A phenylalanine sits in a loop on the surface of TsaE, a bacterial protein involved in tRNA threonylcarbamoyladenosine biosynthesis. Nearby lie a strand, some basic side chains and a run of acidic ones. This site is the target for a 93-residue minibinder.

Target sequence: MIEIHGLDEMERFGTSLASKLSAGDVLLLEGDLGAGKTTLSQKIGAALGVKRNINSPTFNIIKSYNGDTLKFHHMDCYRLEESDEDLGFEEYFNDEAVTVIEWSRFIKDYLPPTYMVIHIQVESETARQITLEAQGTHYEQIKESLLNELSTD

Starting binder: HLSEEQRKRDWKITLRYYKRVKRLRRRATREAKARGSKGPDKERDEEIDDQLQDILDAMEEAFIAYLAGKLTYEQLIAILEALEALAKALVAQ

Predicted starting complex, target first:
Amino acid sequence: MIEIHGLDEMERFGTSLASKLSAGDVLLLEGDLGAGKTTLSQKIGAALGVKRNINSPTFNIIKSYNGDTLKFHHMDCYRLEESDEDLGFEEYFNDEAVTVIEWSRFIKDYLPPTYMVIHIQVESETARQITLEAQGTHYEQIKESLLNELSTD
Amino acid sequence: HLSEEQRKRDWKITLRYYKRVKRLRRRATREAKARGSKGPDKERDEEIDDQLQDILDAMEEAFIAYLAGKLTYEQLIAILEALEALAKALVAQ
């Protein structure tokens, strides 16, 4: 468990996480509306070197950017609730890219076999708790590294 | 002002333009990878790719403005056609 107090600590978390990511990595962001999913997505993208403003997709689900060495795919699947149209999700997962997905339950049939889940729970107006679910050795090593670096014990 | 059926139909029309630009973008990416672009050429390819994302964002914004009553249907279509033409021009350079 990682405690986040304010935007600066969210930025440190996003930067540390981004430094451990590799091509093909998929992160699922879970949390209620307003929990900070889009903020974390922006911090991860910025830490990967994306120069453009990263804005949550409103209708078109997927936005893609170039970072320093990796592409960054930002998916917000909220509006797919009433649509099952395949927007080419698999092609994005095969890119030399990091993919961050908000509201992934609406595309569960298209997800790759493994991914990391980042749960953001609201504790107060300025505080969040982050928990990590990792599948497989690669994501477990990322989780362990983040907890060793950022955990407040 | 707009019925739910009208919004869904007009979204599907908008999505058609969006998908054509996405296809142009993916093909341009594959061609750049096949060329093995490096240094300034790679930076140029990536800038064009980022500009294609800007075009896709503008299509989304045009549809939002249409739903808000700030554009007529004809204005929406004209903007989408112009944005697609711009995407084609970017890929051709």
């Amino acid at each position: 468990m990682i405690e986040i107090h304010g935007l600066d600590e969210m930025e440190r978390f996003g930067t540390s996480l981004a430094s451990k990511l590799s091509a093909g990595d998929v992160l699922l962001l879970e949390g209620d509306l307003g929990a900070g999913k889009t903020t974390l997505s922006q911090k991860i993208g910025a830490a990967l070197g994306v120069k453009r403003n990263i804005n949550s997709p409103t209708f078109n689900i997927i936005k893609s950017y170039n970072g320093d060495t990796l592409k960054f795919h930002h998916m917000d699947c909220y509006r797919l609730e009433e649509s099952d149209e395949d927007l080419g999700f698999e092609e994005y997962f095969n890119d030399e890219a990091v993919t961050v997905i908000e509201w992934s339950r609406f595309i569960k049939d298209y997800l790759p076999p493994t991914y990391m889940v980042i749960h953001i729970q609201v504790e107060s107006e300025t505080a969040r708790q982050i928990t990590l679910e990792a599948q497989g050795t690669h994501y477990e090593q990322i989780k362990e590294s983040l907890l060793n670096e950022l955990s407040t014990d | 002002h707009l019925s739910e059926e009208q919004r869904k139909r007009d979204w599907k029309i908008t999505l058609r333009y969006y998908k054509r630009v996405k296809r142009l973008r993916r093909r341009a990416t594959r061609e750049a990878k096949a060329r093995g672009s490096k240094g300034p050429d790679k930076e140029r390819d990536e800038e064009i790719d980022d500009q294609l994302q800007d075009i896709l964002d503008a299509m989304e914004e045009a549809f939002i403005a249409y739903l808000a009553g700030k554009l007529t249907y004809e204005q929406l279509i004209a903007i989408l056609e112009a944005l697609e033409a711009l995407a084609k021009a970017l890929v051709a350079q």

Every structure and outcome here is computed, with variants judged on their modelled interfaces and never in an assay.

That phenylalanine is the target's F59, and the starting binder surrounds it with W11 from helix 1 and E60, F63, I64 and L67 from helix 2. Elsewhere, helix 1 offers positive charges to the target's E85, E91 and D95, while helix 2 offers negative ones to its R52 and K63. Each variant is made from the incumbent, the best design so far, and compared with it.

## Variant 1: R25Q and F63M

Together, R25Q and F63M are predicted to strengthen binding greatly. The binder's R25 lay against the target's S64 and hydrogen-bonded to its backbone, whereas Q25 has no lasting contact. M63 rests on the target's F59, as the phenylalanine did.

Other contacts shift too: the binder's W11 reaches the target's R79, K19 reaches its L87, and R26 no longer sits near its like-charged K71. The helices may simply seat better, though neither mutation can be credited alone. Both carry forward.

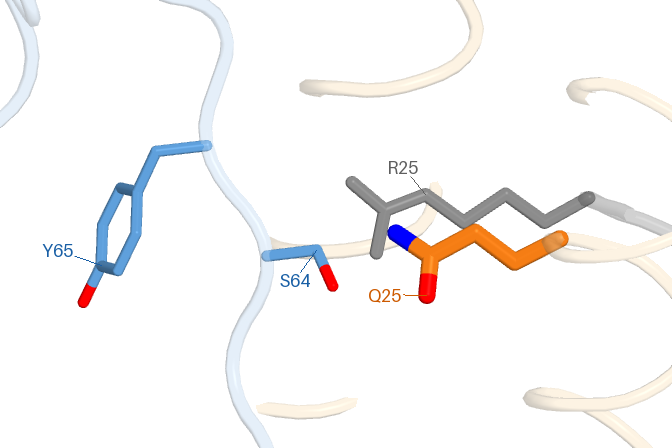
R25Q beside the target's S64 and Y65, with the old side chain in gray, the new one in orange and target residues in blue. Only one of the repeated predictions is pictured each time, with dashes for its possible hydrogen bonds; the text counts only contacts that most of the models share.

## Variant 2: L15F

Predicted affinity decreases with L15F. The ring keeps leucine's contacts with the target's E85 and L87 and adds I61. On the other helix, however, the binder's E60 loses packing and a hydrogen bond with the target's T58, and trades a bond to the backbone of N60 for one to its side chain. The extra bulk may disturb the fit at this loop. L15 stays.

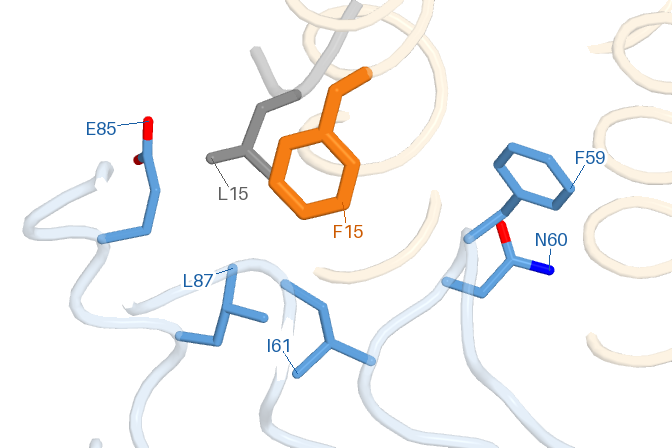
L15F among the target's F59, N60, I61, E85 and L87.

## Variant 3: W11R and D57M

The variant with W11R and D57M is predicted to bind far more weakly. It cannot be placed reliably on the target, so only the old contacts offer clues. W11 nestled among the target's F59, I61, R79 and S83, and D57 formed salt bridges with its R52 and K63. Losing either the broad aromatic surface or the charge pairing could be costly, and neither mutation is kept.

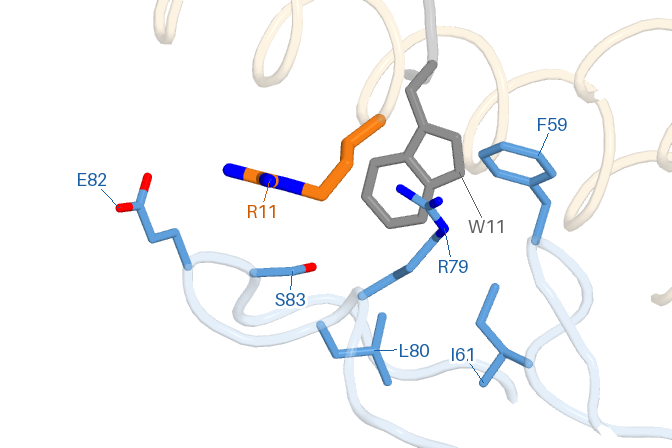
W11R with the target's F59, I61, R79 and S83 nearby.

## Variant 4: K12I and D54E

With K12I and D54E, predicted affinity is much lower. K12 only grazed the target's S83 and E85, and I12 finds no stable partner. D54 had a salt bridge with the target's R52, which E54 hardly contacts. Glutamate keeps the charge but adds a carbon, so this pairing may depend on length, although K12I could share the blame. The incumbent stands.

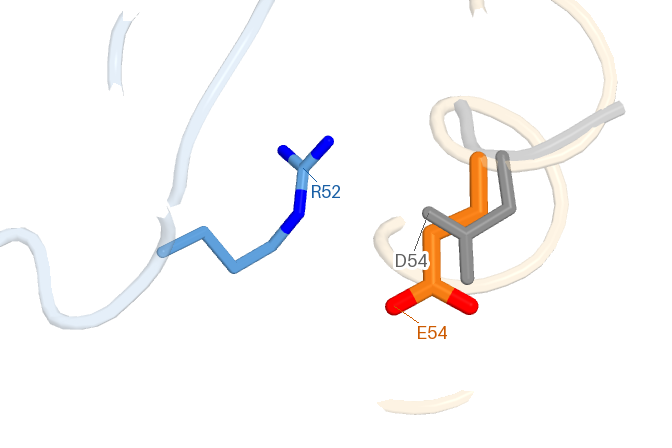
D54E next to the target's R52.

## Variant 5: R30L and D54Y

Combining R30L with D54Y is predicted to weaken binding sharply. Each removes a salt bridge, R30's with the target's E91 and D54's with its R52. In return, the leucine makes no consistent contact and the tyrosine merely brushes R52. Neutral side chains seem poor replacements opposite these charges, but their separate costs are unknown. Both are dropped.

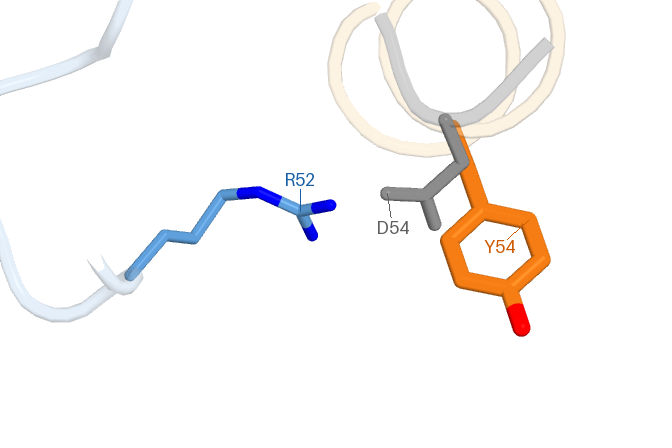
D54Y next to the target's R52.

## Variant 6: D50Q and E60M

Predicted affinity decreases steeply with D50Q and E60M, and no dependable model of the complex emerges. D50 hydrogen-bonded to the target's N66 and, through its own backbone, to R52. E60 bonded to the target's backbone at T58, F59 and N60, to the T58 side chain, and by a salt bridge to K63. Methionine cannot reproduce that polar network, a plausible cause even though D50Q may contribute. The incumbent is unchanged.

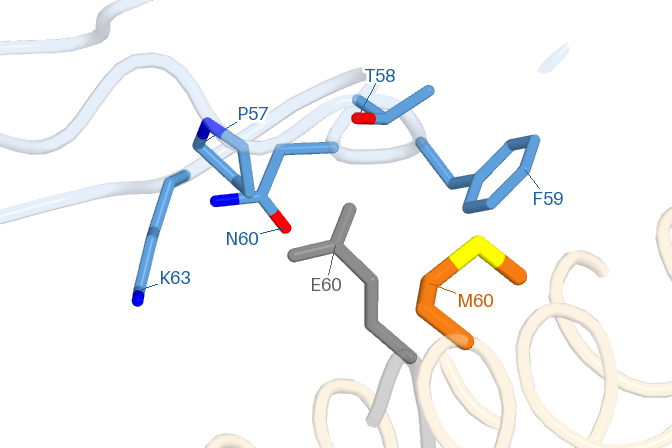
E60M beside the target's P57, T58, F59, N60 and K63.

## Variant 7: K22M

On its own, K22M increases predicted affinity. The lysine hydrogen-bonded to the target's backbone at N60 and I62, while methionine only skims those residues and Y92. Meanwhile, the binder's Y18 gains a hydrogen bond to the target's N60.

The direct contacts do not explain the gain. Perhaps lysine's bonds fail to repay the cost of stripping water from its charge. M22 joins the incumbent.

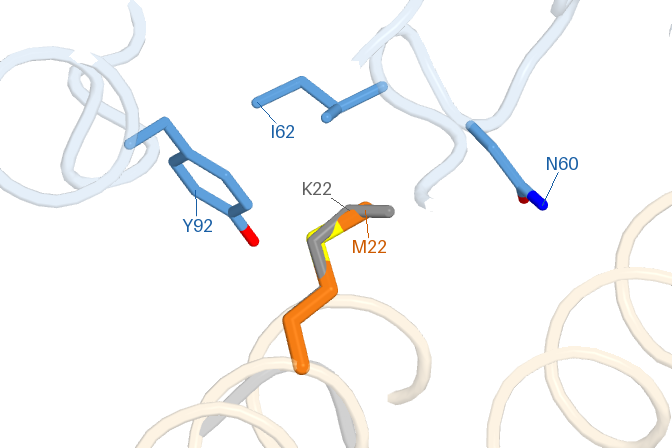
K22M near the target's N60, I62 and Y92.

## Variant 8: M22T and Q53A

M22T paired with Q53A gives lower predicted affinity. The short threonine retains only a faint contact with the target's Y92. Q53 lay along the target's K63 and hydrogen-bonded to the S64 backbone, but alanine does neither and just grazes R52. Hydrogen bonds from the binder's Y18 and E60 to the target's N60 and T58 also disappear. Lost reach at either position could be responsible, so M22 and Q53 remain.

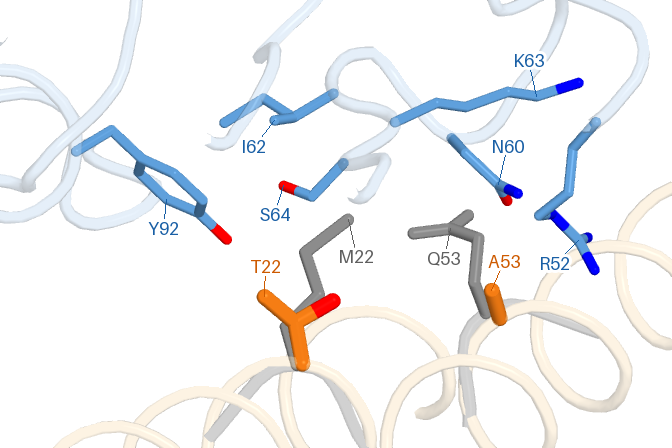
Q53A and M22T with the target's R52, N60, I62, K63, S64 and Y92.

## Variant 9: M22Y

M22Y leaves predicted affinity about the same. Tyrosine fits against the target's I62 and L87 and hydrogen-bonds to N60 and to the backbone of I61 and I62. Some contacts form elsewhere, but the binder's W11, Y18 and D49 lose hydrogen bonds to the target's F59, N60 and N66, respectively. Gains and losses may cancel: a better-connected side chain need not improve the whole interface. The incumbent keeps M22.

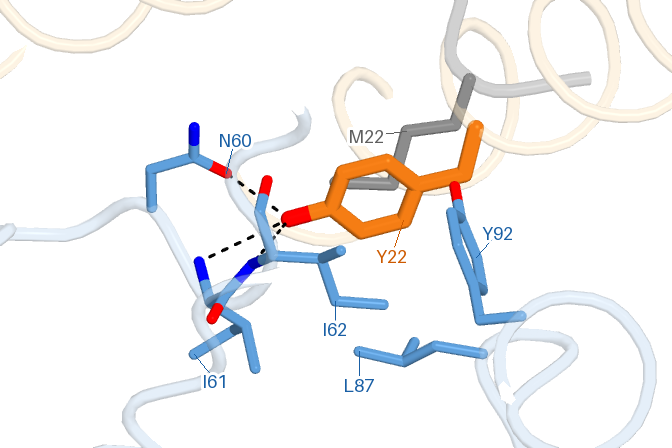
M22Y among the target's N60, I61, I62, L87 and Y92.

## Variant 10: M22W and D49Y

With M22W and D49Y, the design is predicted to bind more weakly. Both rings find a surface: W22 covers the target's N60, I61, I62 and L87 and bonds to the I62 backbone, while Y49 lies across its S64, Y65, N66 and K71. Gone, however, are D49's hydrogen bond to N66 and salt bridge with K71. The added packing may not repay those losses, or tryptophan may be too large. Neither carries forward.

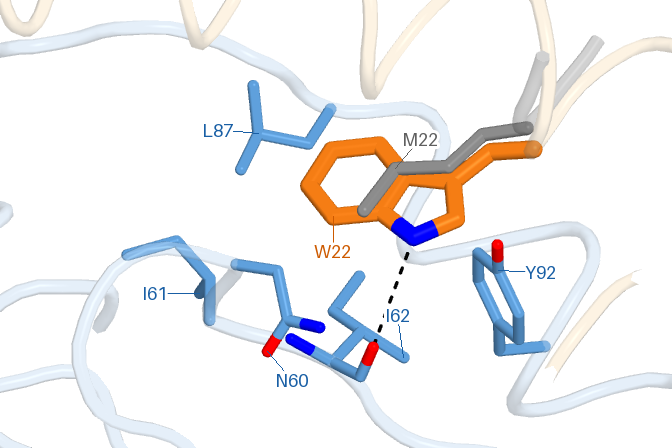
M22W among the target's N60, I61, I62, L87 and Y92.

## Variant 11: Y18N and K19A

Predicted affinity is lower after Y18N and K19A. Asparagine still hydrogen-bonds to the target's N60 but gives up tyrosine's packing against F59 and N60. Alanine loses lysine's salt bridge with the target's E85 and scarcely reaches L87. Lost surface, lost charge pairing or both may account for the result, and the incumbent holds.

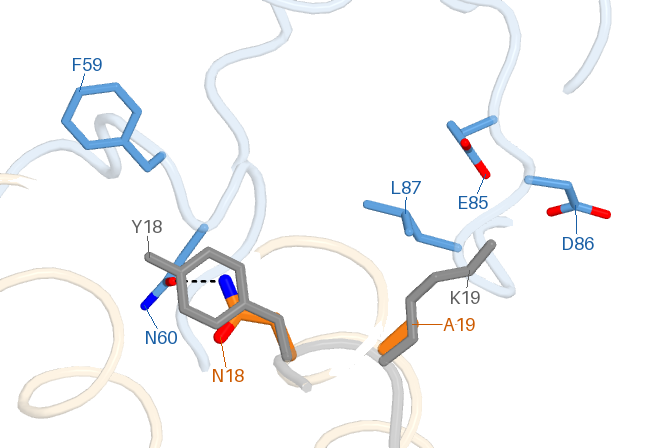
Y18N and K19A facing the target's F59, N60, E85, D86 and L87.

## Variant 12: E4R

E4R makes little difference to predicted affinity. The binder's E4 sat close to the target's E82, a like charge, and arginine turns that encounter into a salt bridge. This looks attractive, but a pair near the end of the helix may be too mobile or too exposed to water to count for much. E4 is retained.

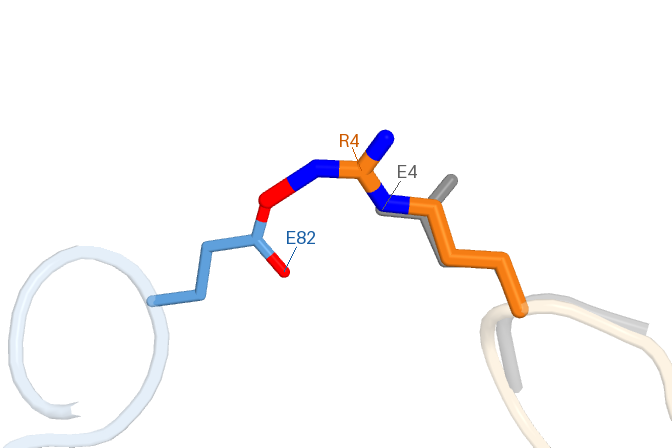
E4R opposite the target's E82.

## Variant 13: E60W

E60W alone is predicted to weaken binding drastically, leaving no trustworthy bound arrangement. This time the loss can be assigned to position 60. Glutamate accepts hydrogen bonds from the target's T58–N60 loop while pairing with its K63. A bulky, neutral tryptophan can fill neither role and may crowd the loop as well. E60 stays.

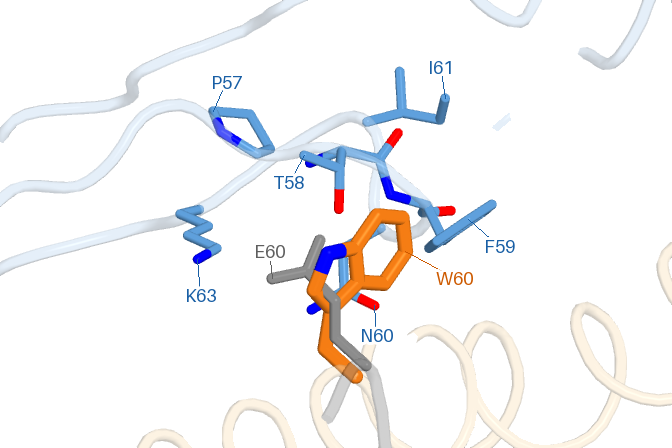
E60W, laid onto the incumbent's pose, with the target's P57 through I61 and K63.

## Variant 14: K12S and D50S

The pair K12S and D50S decreases predicted affinity. S12 loses lysine's marginal contact with the target's S83 and E85. S50 hydrogen-bonds to the target's R52 through both side chain and backbone, but lacks aspartate's bond to N66. The binder's Y18 also loses its bond to the target's N60. An acid may suit position 50 better, though the effect of K12S cannot be separated out. Both are discarded.

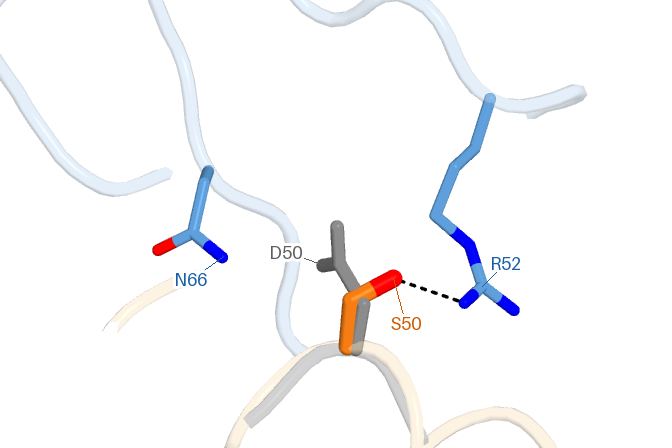
D50S with the target's R52 and N66.

## Variant 15: E4N

Predicted affinity is essentially unchanged by E4N. Asparagine removes the like charge near the target's E82 and makes no persistent contact of its own. Negative, positive and neutral side chains all perform similarly here, suggesting that position 4 contributes little. The incumbent again keeps E4.

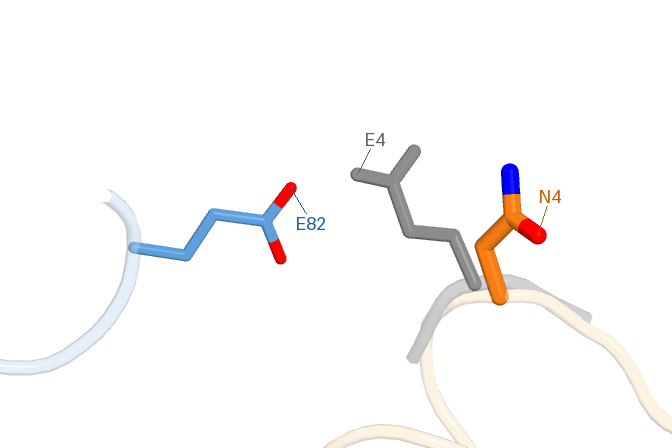
E4N opposite the target's E82.

## Variant 16: Y18M and T29S

The variant carrying Y18M and T29S is predicted to bind more tightly. Methionine preserves the packing against the target's F59 and N60 without tyrosine's hydrogen bond. S29, like threonine, only brushes the target's K71. Among other shifts, the binder's R26 exchanges a salt bridge with the target's D95 for hydrogen bonds to Y92 and the L87 backbone.

Alongside variant 11, this hints that packing matters more than hydrogen bonding at position 18, though neither variant isolates it. Both mutations are kept.

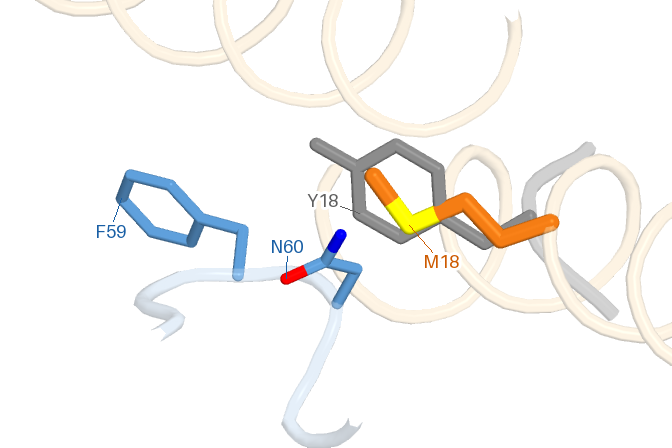
Y18M beside the target's F59 and N60.

## What the target wants

Variant 16 is the best design overall. It carries Y18M, K22M, R25Q, T29S and F63M, and its predicted affinity is far higher than that of the starting binder.

Final binder: HLSEEQRKRDWKITLRYMKRVMRLQRRASREAKARGSKGPDKERDEEIDDQLQDILDAMEEAMIAYLAGKLTYEQLIAILEALEALAKALVAQ

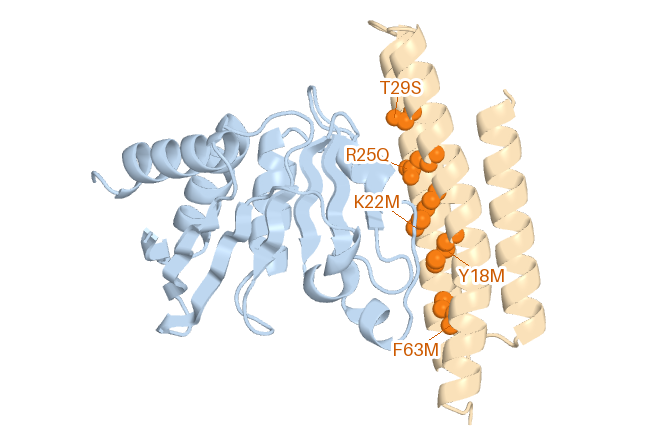
The whole final complex, with the target in pale blue, the binder in pale orange and side chains that differ from the start as orange spheres.

The predictions favor a binder that meets the target's F59 loop with both polar and nonpolar chemistry. Glutamate at binder position 60 has the clearest support, bonding to the loop's backbone and pairing with the target's K63. Around F59 itself, the binder supplies W11, M18, M63, I64 and L67. Leucine is preferred to phenylalanine at position 15, and at position 22 methionine beats lysine, with tyrosine doing about as well as methionine.

Beyond the loop, the predictions favor matching charges, although this evidence comes from paired mutations. On helix 2, D49, D50, D54 and D57 face the target's R52, K63, N66 and K71, and Q53 reaches its strand backbone. On helix 1, K19, R26 and R30 pair with the target's E85 and E91. Charge at position 4 makes little difference.

The changes to avoid are those that replace E60, trade the other helix 2 acids for neutral residues, or shorten side chains that already reach the target. Putting a charge at position 11 and lengthening D54 are also suspect. Larger rings can add contacts without raising predicted affinity, so each new contact should be weighed against what the rest of the interface loses.